Changing an antibody Fv against a NUDIX domain protein

The target is a NUDIX domain protein from Alphaproteobacteria: MPKPVDPVEQSAALAWRRKKKRGLEYLLVTSRDTGRWVLPKGYVADGHTPPSSAAKEAWEEAGIRGEIADREIGRYCYRKLEIKGGGTLNVAVFPLKVAELADSWPEKSQRTRKWMDPEAAAKAVAEPELKTLLAAFARQFAETD

The starting Fv, numbered sequentially along each chain: VH: QVQLQQSGAELVRPGTSVKISCKASGYDFTDYDLGWVKQRPGHGLEWIGDIYPGSGDTNYNEKFKGKATLTADTSSSTAYMQLSSLTSEDSAVYFCATLDEGSRYWGQGTTLTVSS VL: DIQMTQSSSSFSVSLGDRTTITCKASEDIEGVDAWFQQKPGNAPRLLISGGKYLRTGVPSRFSGSGSGKDYTLSITSLQTEDVATYYCQQSYDDVYTFGGGTKLEIK

This is the structural model for those sequences.
């Protein structure tokens, strides 16, 4: 029996591009609090679907514009800092095919953004389920190429 | 601010070589492709090739293979293009430009005159 | 290599008019089209990337559209400072080719 789908608390954009020689790359950002490498993410905003909210976060956090998928490719959990109230959050992940990166965007002064190949990205992020999801998307991408 | 500063104008004789530099500042030089473009008077823009300074990987327009050689020195954040066996057809303005999601920032151009 | 063809090498237009410049790719470039403005003695300036995304600091009278093989740069309410040569470029393939350029002149 398929298990019930939990409500989406947060959504994240897996922003990707393909380079002919370097292949698939993901755009990651540093978190504002710890400086760790993460996907652009946030609580699903009022008036947004989970994927449209993920696209909004990709814009605000990383200056990303592109085409976000309407179906999630998976989920991961992370633990909030105790200073932020603690607890565990469930994040739904939506791939975003990057069309452009802006040179001015809302959180430019607060975050660093960086393109990474899937192996480097999986090493850079902390969450085990996110590492698995990044690797799985890269395999699916290669199979459908 | 991102800036690409190119070396100055060159006047050279046919059959020689020249090396044009492009010094980058205001971004992480190793994270972005840097491309080279040729423009002759009355002609459009021609993409020559690019280099990824982080790995040294290059990619060339077939028309320019054997003519242009692209290198990068990460310690000085400087890219180079060497043009060999110069002819009058190589007289042009040459630009360097960053190459992610289109050419975002351009150098000021370097005029090369090949004169007998 | 993917060829980019701009059908007109020049246009003469009146101030305040709308004009369009078209670019045709020899194969589908999936929206990875860029438009540049170049004035004499200057480097090209990026106006539009991704076929439709206006760059920071570019006036809103510029817009881009298109898909597949066919792309358009539009300029509404032409100003004197818009007199320049305009190039399209694809960066979908690893040989980043430019169109031949279209020079705008004032009547």
């Amino acid at each position: 029996m398929p298990k019930p789908v939990d409500p989406v608390e947060q959504s994240a954009a897996l922003a990707w591009r393909r380079k002919k020689k370097r292949g698939l790359e993901y755009l990651l950002v540093t978190s504002r609090d710890t400086g760790r490498w993460v996907l652009p993410k946030g609580y699903v905003a009022d008036g947004h679907t989970p994927p449209s909210s993920a696209a909004k976060e990709a814009w605000e956090e990383a200056g990303i514009r592109g085409e976000i998928a309407d179906r999630e490719i998976g989920r991961y959990c992370y633990r909030k800092l105790e200073i932020k109230g603690g607890g565990t959050l469930n994040v739904a992940v939506f791939p975003l095919k990057v069309a452009e990166l802006a040179d001015s965007w809302p959180e430019k002064s607060q975050r660093t953004r960086k393109w990474m190949d899937p192996e480097a990205a999986a090493k850079a992020v902390a969450e085990p389920e996110l590492k698995t999801l990044l690797a799985a998307f890269a395999r699916q991408f290669a199979e459908t190429d | 601010q991102v800036q690409l500063q190119q070396s100055g104008a060159e006047l050279v004789r046919p059959g020689t070589s020249v090396k044009i530099s492009c010094k980058a500042s205001g971004y992480d030089f190793t994270d972005y492709d840097l491309g080279w473009v040729k423009q002759r008077p009355g002609h459009g823009l021609e993409w020559i090739g690019d280099i990824y300074p982080g790995s040294g990987d290059t990619n060339y327009n077939e028309k320019f293979k054997g003519k242009a050689t692209l290198t990068a020195d990460t310690s000085s954040s400087t890219a180079y293009m060497q043009l060999s066996s110069l002819t009058s057809e190589d007289s042009a303005v040459y630009f360097c430009a960053t190459l992610d999601e289109g050419s975002r920032y351009w150098g000021q151009g370097t005029t090369l005159t090949v004169s007998s | 290599d993917i060829q980019m063809t701009q059908s007109s090498s020049s246009f003469s237009v009146s101030l305040g008019d709308r004009t369009t410049i078209t670019c045709k790719a020899s194969e589908d470039i999936e929206g990875v089209d860029a438009w540049f403005q170049q004035k004499p003695g200057n480097a090209p300036r990026l106006l539009i990337s991704g076929g439709k995304y206006l760059r920071t600091g570019v006036p809103s009278r510029f817009s881009g559209s298109g898909s597949g093989k066919d792309y358009t740069l539009s300029i509404t309410s032409l100003q004197t400072e818009d007199v320049a040569t305009y190039y399209c470029q694809q960066s979908y393939d690893d040989v980043y080719t430019f169109g031949g350029g279209t020079k705008l002149e004032i009547k």

All structures and outcomes here come from a prediction model, and real binding may differ.

The first variant is VH D57->E / VH Y105->L. VH D57, in CDR-H2, has no steady contact with the target, and VH Y105, in CDR-H3, only grazes target D103. The variant scores below the starting design, which remains the baseline. The longer VH E57 reaches target K21, VH L105 makes no lasting contact, and neighbouring VH R104 forms a salt bridge with target D103. These new contacts do not explain the drop, and either change could be responsible.

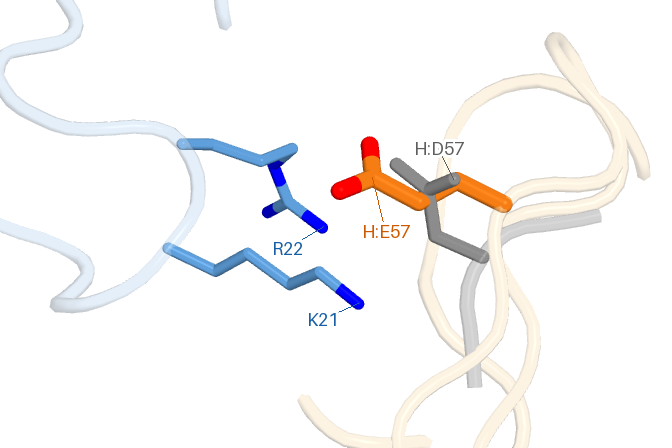
VH D57->E near target K21 and R22, with the old side chain in gray, the new one in orange and target residues in blue. Throughout, dashed lines are the polar contacts of just the one model drawn; the text counts only contacts that most of the models share.

Next is VL E30->W / VL Y53->L. VL E30, in CDR-L1, forms a salt bridge with target K97, while VL Y53, in CDR-L2, lies against target R65, A99 and E100. Predicted binding is greatly reduced, and both changes are dropped. The model cannot place this variant reliably, so there are no new contacts to read. Losing a charge pair and swapping a broad ring for a branched side chain are both plausible costs.

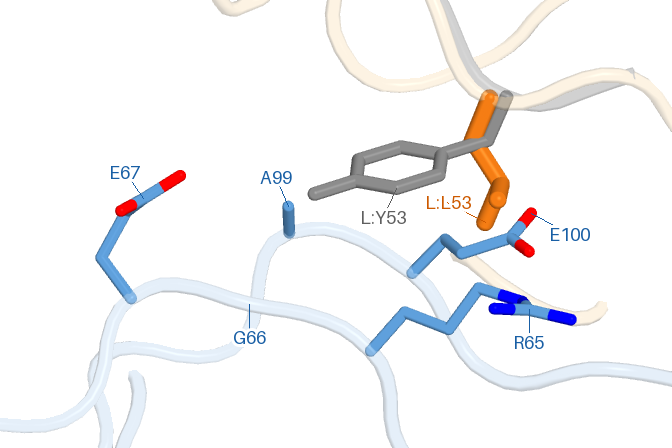
VL Y53->L with target R65, G66, E67, A99 and E100, the variant overlaid on the earlier design's pose.

VH Y52->D replaces a CDR-H2 ring that rests on target R22. It is expected to hurt, so the baseline stays. VH D52 finds no steady partner. VH D100 gains contact with target L101, but salt bridges disappear from VH D31 to target K114, VL R55 to target E100 and VL D93 to target K20. An acid might seem a natural match for arginine, yet the short aspartate does not pair with it, and the ring was probably helping to hold this pose.

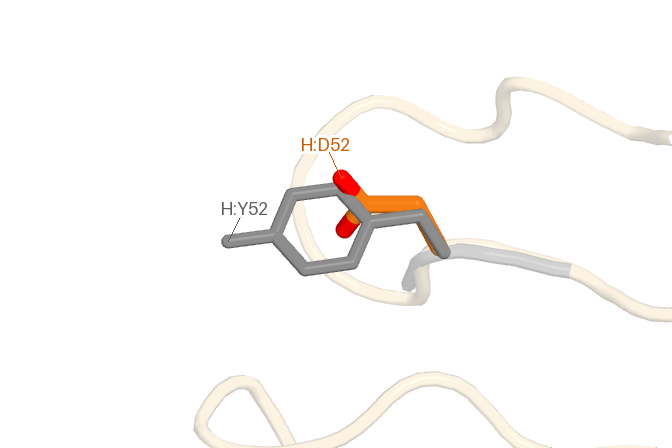
VH Y52->D, with the old binder overlaid on the new pose and no target residue close enough to draw.

VH Y52->W / VL Y53->F keeps both positions aromatic, enlarging the ring that meets target R22 and removing the hydroxyl from the one on target R65, A99 and E100. The result is a predicted loss, and neither change is kept. The pose is too uncertain to show whether the added bulk or the missing hydroxyl matters more.

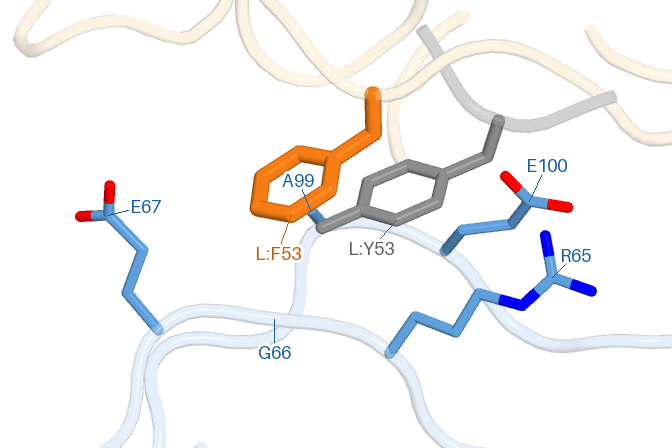
VL Y53->F beside target R65, G66, E67, A99 and E100.

VL I29->V trims a methyl group from a CDR-L1 residue with no stable target contact. Predicted binding is essentially unchanged, and the baseline keeps isoleucine. Valine does not engage the target either. Adjacent VL E30 picks up a salt bridge with target R18, and VL Y92 makes a backbone hydrogen bond with target K20, without any clear benefit.

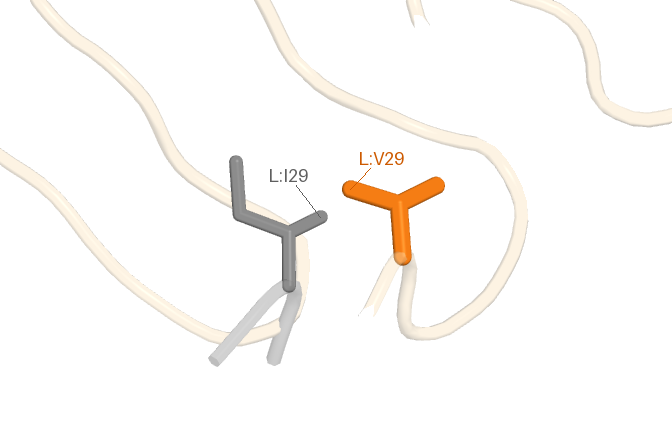
VL I29->V, with no target residue within drawing range.

VL R55->S removes a CDR-L2 arginine that pairs with target E100 and hydrogen bonds to the backbone of target L101. This variant scores above the baseline and replaces it. Serine holds no steady contact, while VL E30 gains a salt bridge with target R18. The shorter side chain may let the Fv settle differently, although that same bridge brought no gain with VL I29->V, so the contacts do not fully account for the result.

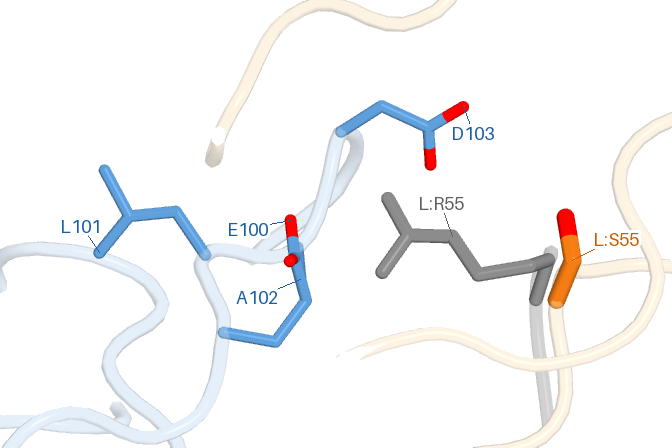
VL R55->S next to target E100, L101, A102 and D103.

With VL S55 in place, VH D33->E lengthens a CDR-H1 acid that now only brushes target R22. A large predicted loss follows, and aspartate stays. The glutamate does form a salt bridge with target R22, and hydrogen bonds appear from VH Y105 to target D103 and from VL E30 to target K97. However, CDR-H3 loses its salt bridges from VH D100 to target R17 and K19 and from VH E101 to target K19. In this pose, the extra reach seems to come at the expense of the neighbouring loop.

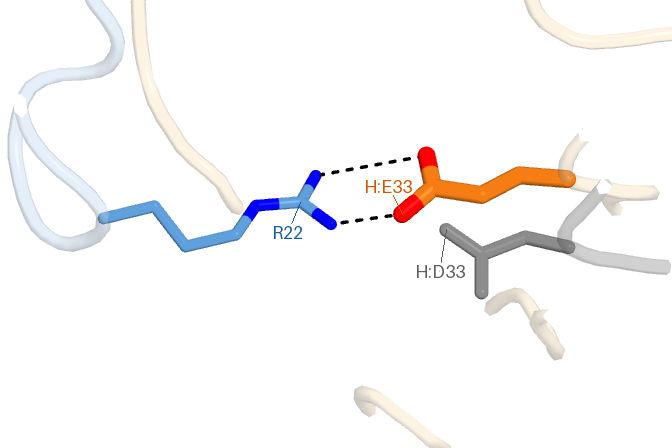
VH D33->E beside target R22.

VL V95->P changes a CDR-L3 residue that has no regular contact with the target. Predicted binding is improved, and this becomes the baseline. The proline makes no steady contact itself, but VH D50 now pairs with target R22, VH N59 lies against that arginine, and VH Y105 hydrogen bonds to target D103. VH D100 and VH E101 give up their salt bridges to target K19. Proline restricts the backbone, so it may hold CDR-L3 in a shape that seats the target's K20 to R22 loop better between the two chains.

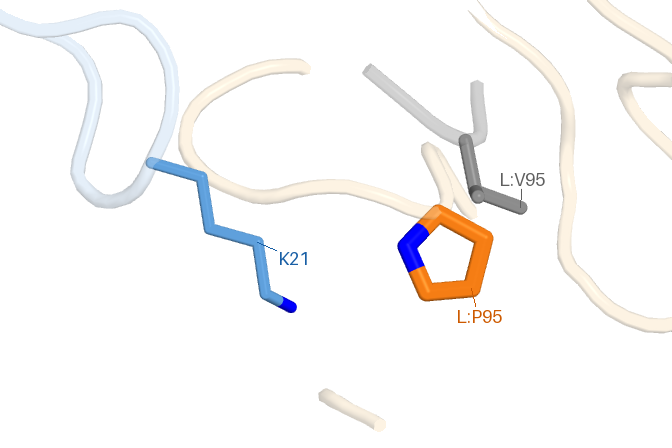
VL V95->P near target K21.

VL I29->V is now applied to the proline-containing baseline, where the isoleucine still has no steady target contact. This time the variant scores far below the baseline and is discarded. Valine also stays off the target, and the hydrogen bond from VH R104 to the backbone of target L101 is lost. That hardly explains so large a drop. The isoleucine may support the light chain loops in a way that matters more in this background.

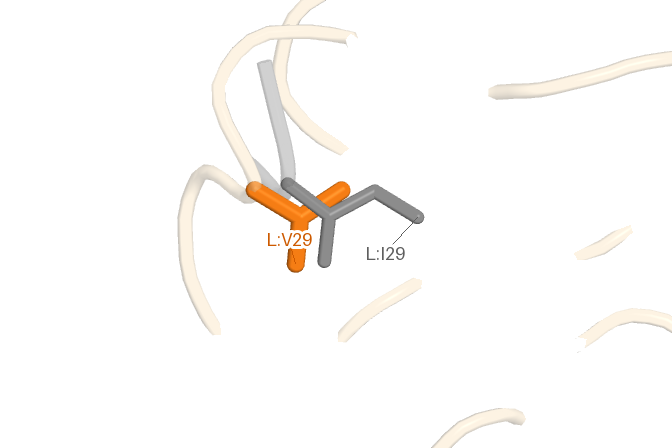
VL I29->V in the design carrying VL P95, with no target residue near enough to show.

In VH E101->G / VL Y53->H, the CDR-H3 glutamate being replaced pairs with target R17 and lies along target V98, A99 and E100. The tyrosine hydrogen bonds to target E67 and rests on target A99. Together the changes are expected to hurt badly, and the baseline stands. No dependable pose emerges. Glycine removes charge and packing while loosening the loop, and histidine has less reach than tyrosine, but their effects cannot be separated here.

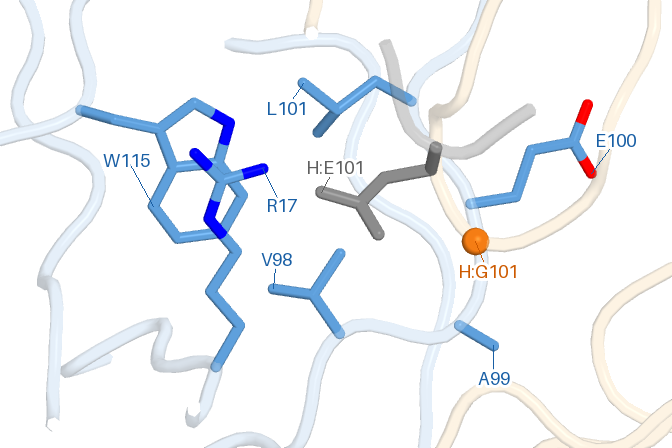
VH E101->G among target R17, V98, A99, E100, L101 and W115.

VL Y92->L replaces a CDR-L3 tyrosine that lies against target K19 and K20 and shares a backbone hydrogen bond with K20. Predicted binding is sharply reduced, so tyrosine is retained. Leucine only skims target R18, K19 and K20, and the pose shifts. Target R22 leaves VH D50, VH N59 and VL D94 for its starting partners, VH D33 and VH Y52, and VH D31 again pairs with target K114. The flat ring probably gives the long lysine side chains a surface that leucine cannot, anchoring the whole loop.

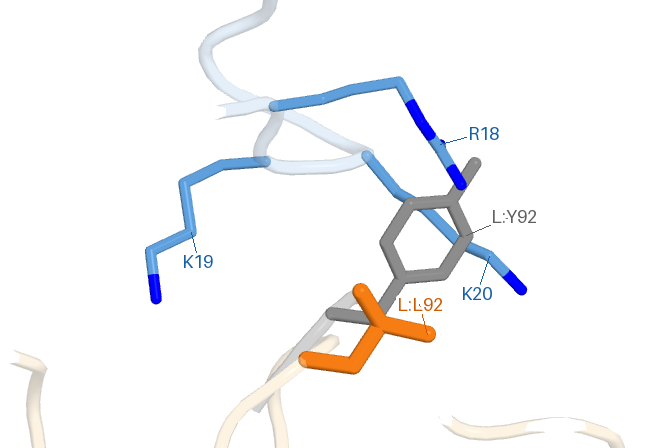
VL Y92->L against target R18, K19 and K20.

VH Y52->D / VL S55->R revisits the aspartate and restores the original arginine. In the current baseline, VH Y52 only just reaches target K114, and VL S55 is in marginal contact with target E100. The pair gives a predicted gain and becomes the baseline. VH D52 forms a salt bridge with target K114, while VL R55 hydrogen bonds to the backbone of target L101 and pairs with target D103. New hydrogen bonds link VH T30 to target K114 and VL T56 to target D103. VH R104 loses its hydrogen bond to target L101, and VH Y105 comes away from target D103.

Neither change can take the credit alone. Still, this variant differs from the earlier VH Y52->D variant only by VL P95. The proline appears to favor an arrangement in which target R22 is held elsewhere, leaving VH position 52 facing a lysine that aspartate can use.

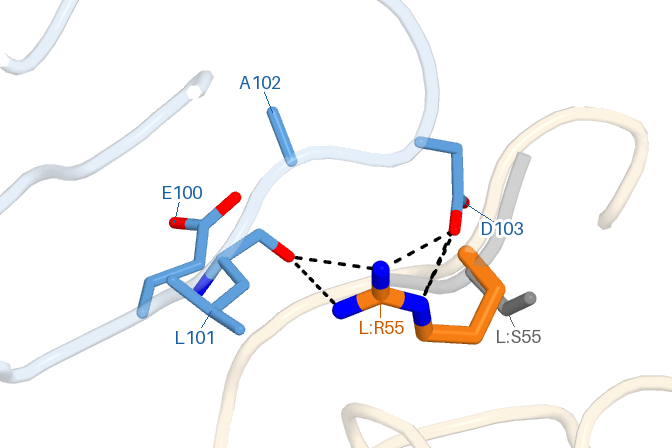
VL S55->R with target E100, L101, A102 and D103, the old binder overlaid on the new pose.

VH N59->S / VL Y53->A shrinks a CDR-H2 asparagine that sits against target R22 and the tyrosine covering target A99 and E100. The variant scores below the baseline and is not kept. Serine has only slight contact with target R22, and the same goes for alanine with target E100 and L101. Salt bridges also vanish from VH D52 to target K114, VH D100 to target R113 and VL D93 to target K21. Thinner packing at one or both sites probably loosens the wider interface.

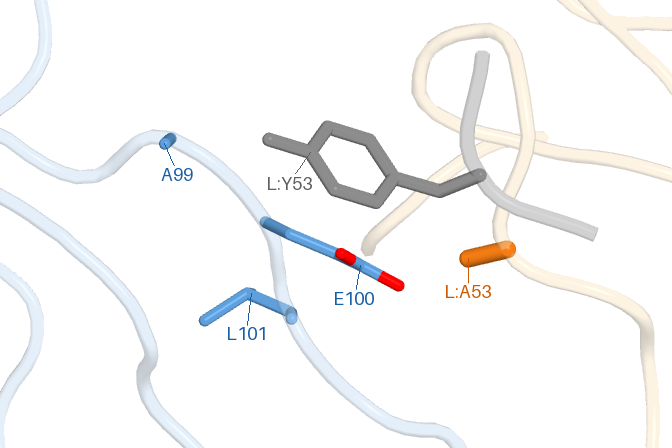
VL Y53->A beside target A99, E100 and L101.

VL D33->H swaps out a CDR-L1 acid with no persistent target contact. The model expects little difference, and the baseline keeps aspartate. Histidine finds no partner either, which likely explains the tolerance, although VL D93 loses its salt bridge to target K21.

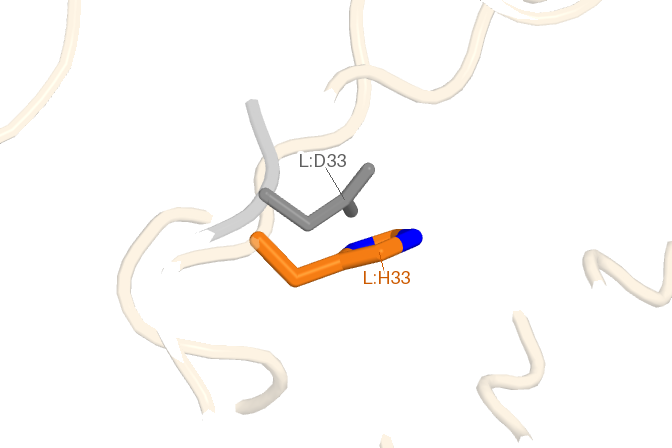
VL D33->H, with no target residue close enough to appear.

VH D33->E is tried on this baseline, where the aspartate lightly touches target K114. Predicted binding stays about level, and the change is not adopted. The glutamate again pairs with target R22, but it sits close to the like charge of target E25, and the bridge from VL D93 to target K21 is lost. These effects may cancel. In neither background does reaching the arginine from here bring a predicted gain.

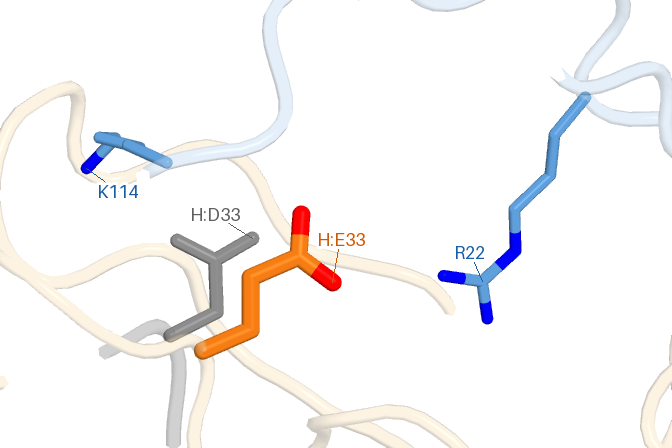
VH D33->E with target R22 and K114.

The best design overall carries VH Y52->D / VL V95->P, with VL R55 back as it began. It scores far above the starting design, and its predicted interface is confident.

Its sequence is: VH: QVQLQQSGAELVRPGTSVKISCKASGYDFTDYDLGWVKQRPGHGLEWIGDIDPGSGDTNYNEKFKGKATLTADTSSSTAYMQLSSLTSEDSAVYFCATLDEGSRYWGQGTTLTVSS VL: DIQMTQSSSSFSVSLGDRTTITCKASEDIEGVDAWFQQKPGNAPRLLISGGKYLRTGVPSRFSGSGSGKDYTLSITSLQTEDVATYYCQQSYDDPYTFGGGTKLEIK

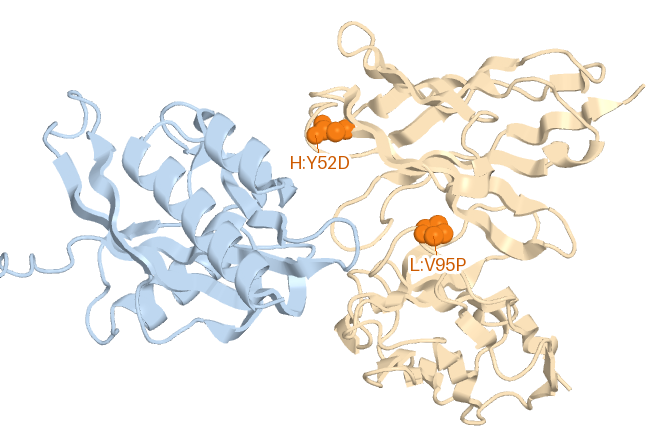
The whole final complex, with the target in pale blue, the Fv in pale orange and side chains that differ from the start as orange spheres.

The predictions favor a largely acidic binder, with tyrosines for packing, against this lysine- and arginine-rich site. CDR-L3 carries the target's K19 to R22 stretch, with an aromatic ring at VL Y92, acids at VL D93 and VL D94, hydrogen bonds from VL S91 and VL Y96, and a proline at VL position 95 that probably sets the loop's shape. VL E27 pairs with target K20, and VH D50 and VH N59 help enclose target R22. On the target's T112 to K114 strand, VH D100 pairs with R113 and VH D52 with K114, though that second aspartate is favored only in the design with the proline.

The target's A99 to D103 stretch calls for different chemistry. VL Y53 and VH E101 supply packing, while VL R55, VH R104 and the hydroxyl of VL T56 meet acidic target D103. Every variant replacing VL Y53 scores lower, though each carries a second change, so keeping tyrosine is the cautious choice. The predictions argue against leucine at VL position 92, against shortening VL I29 in the background with VL S55 and VL P95, and against lengthening VH D33 just to gain a salt bridge. They favor charge pairs that fit the overall pose, so a change is worth retesting whenever that pose moves.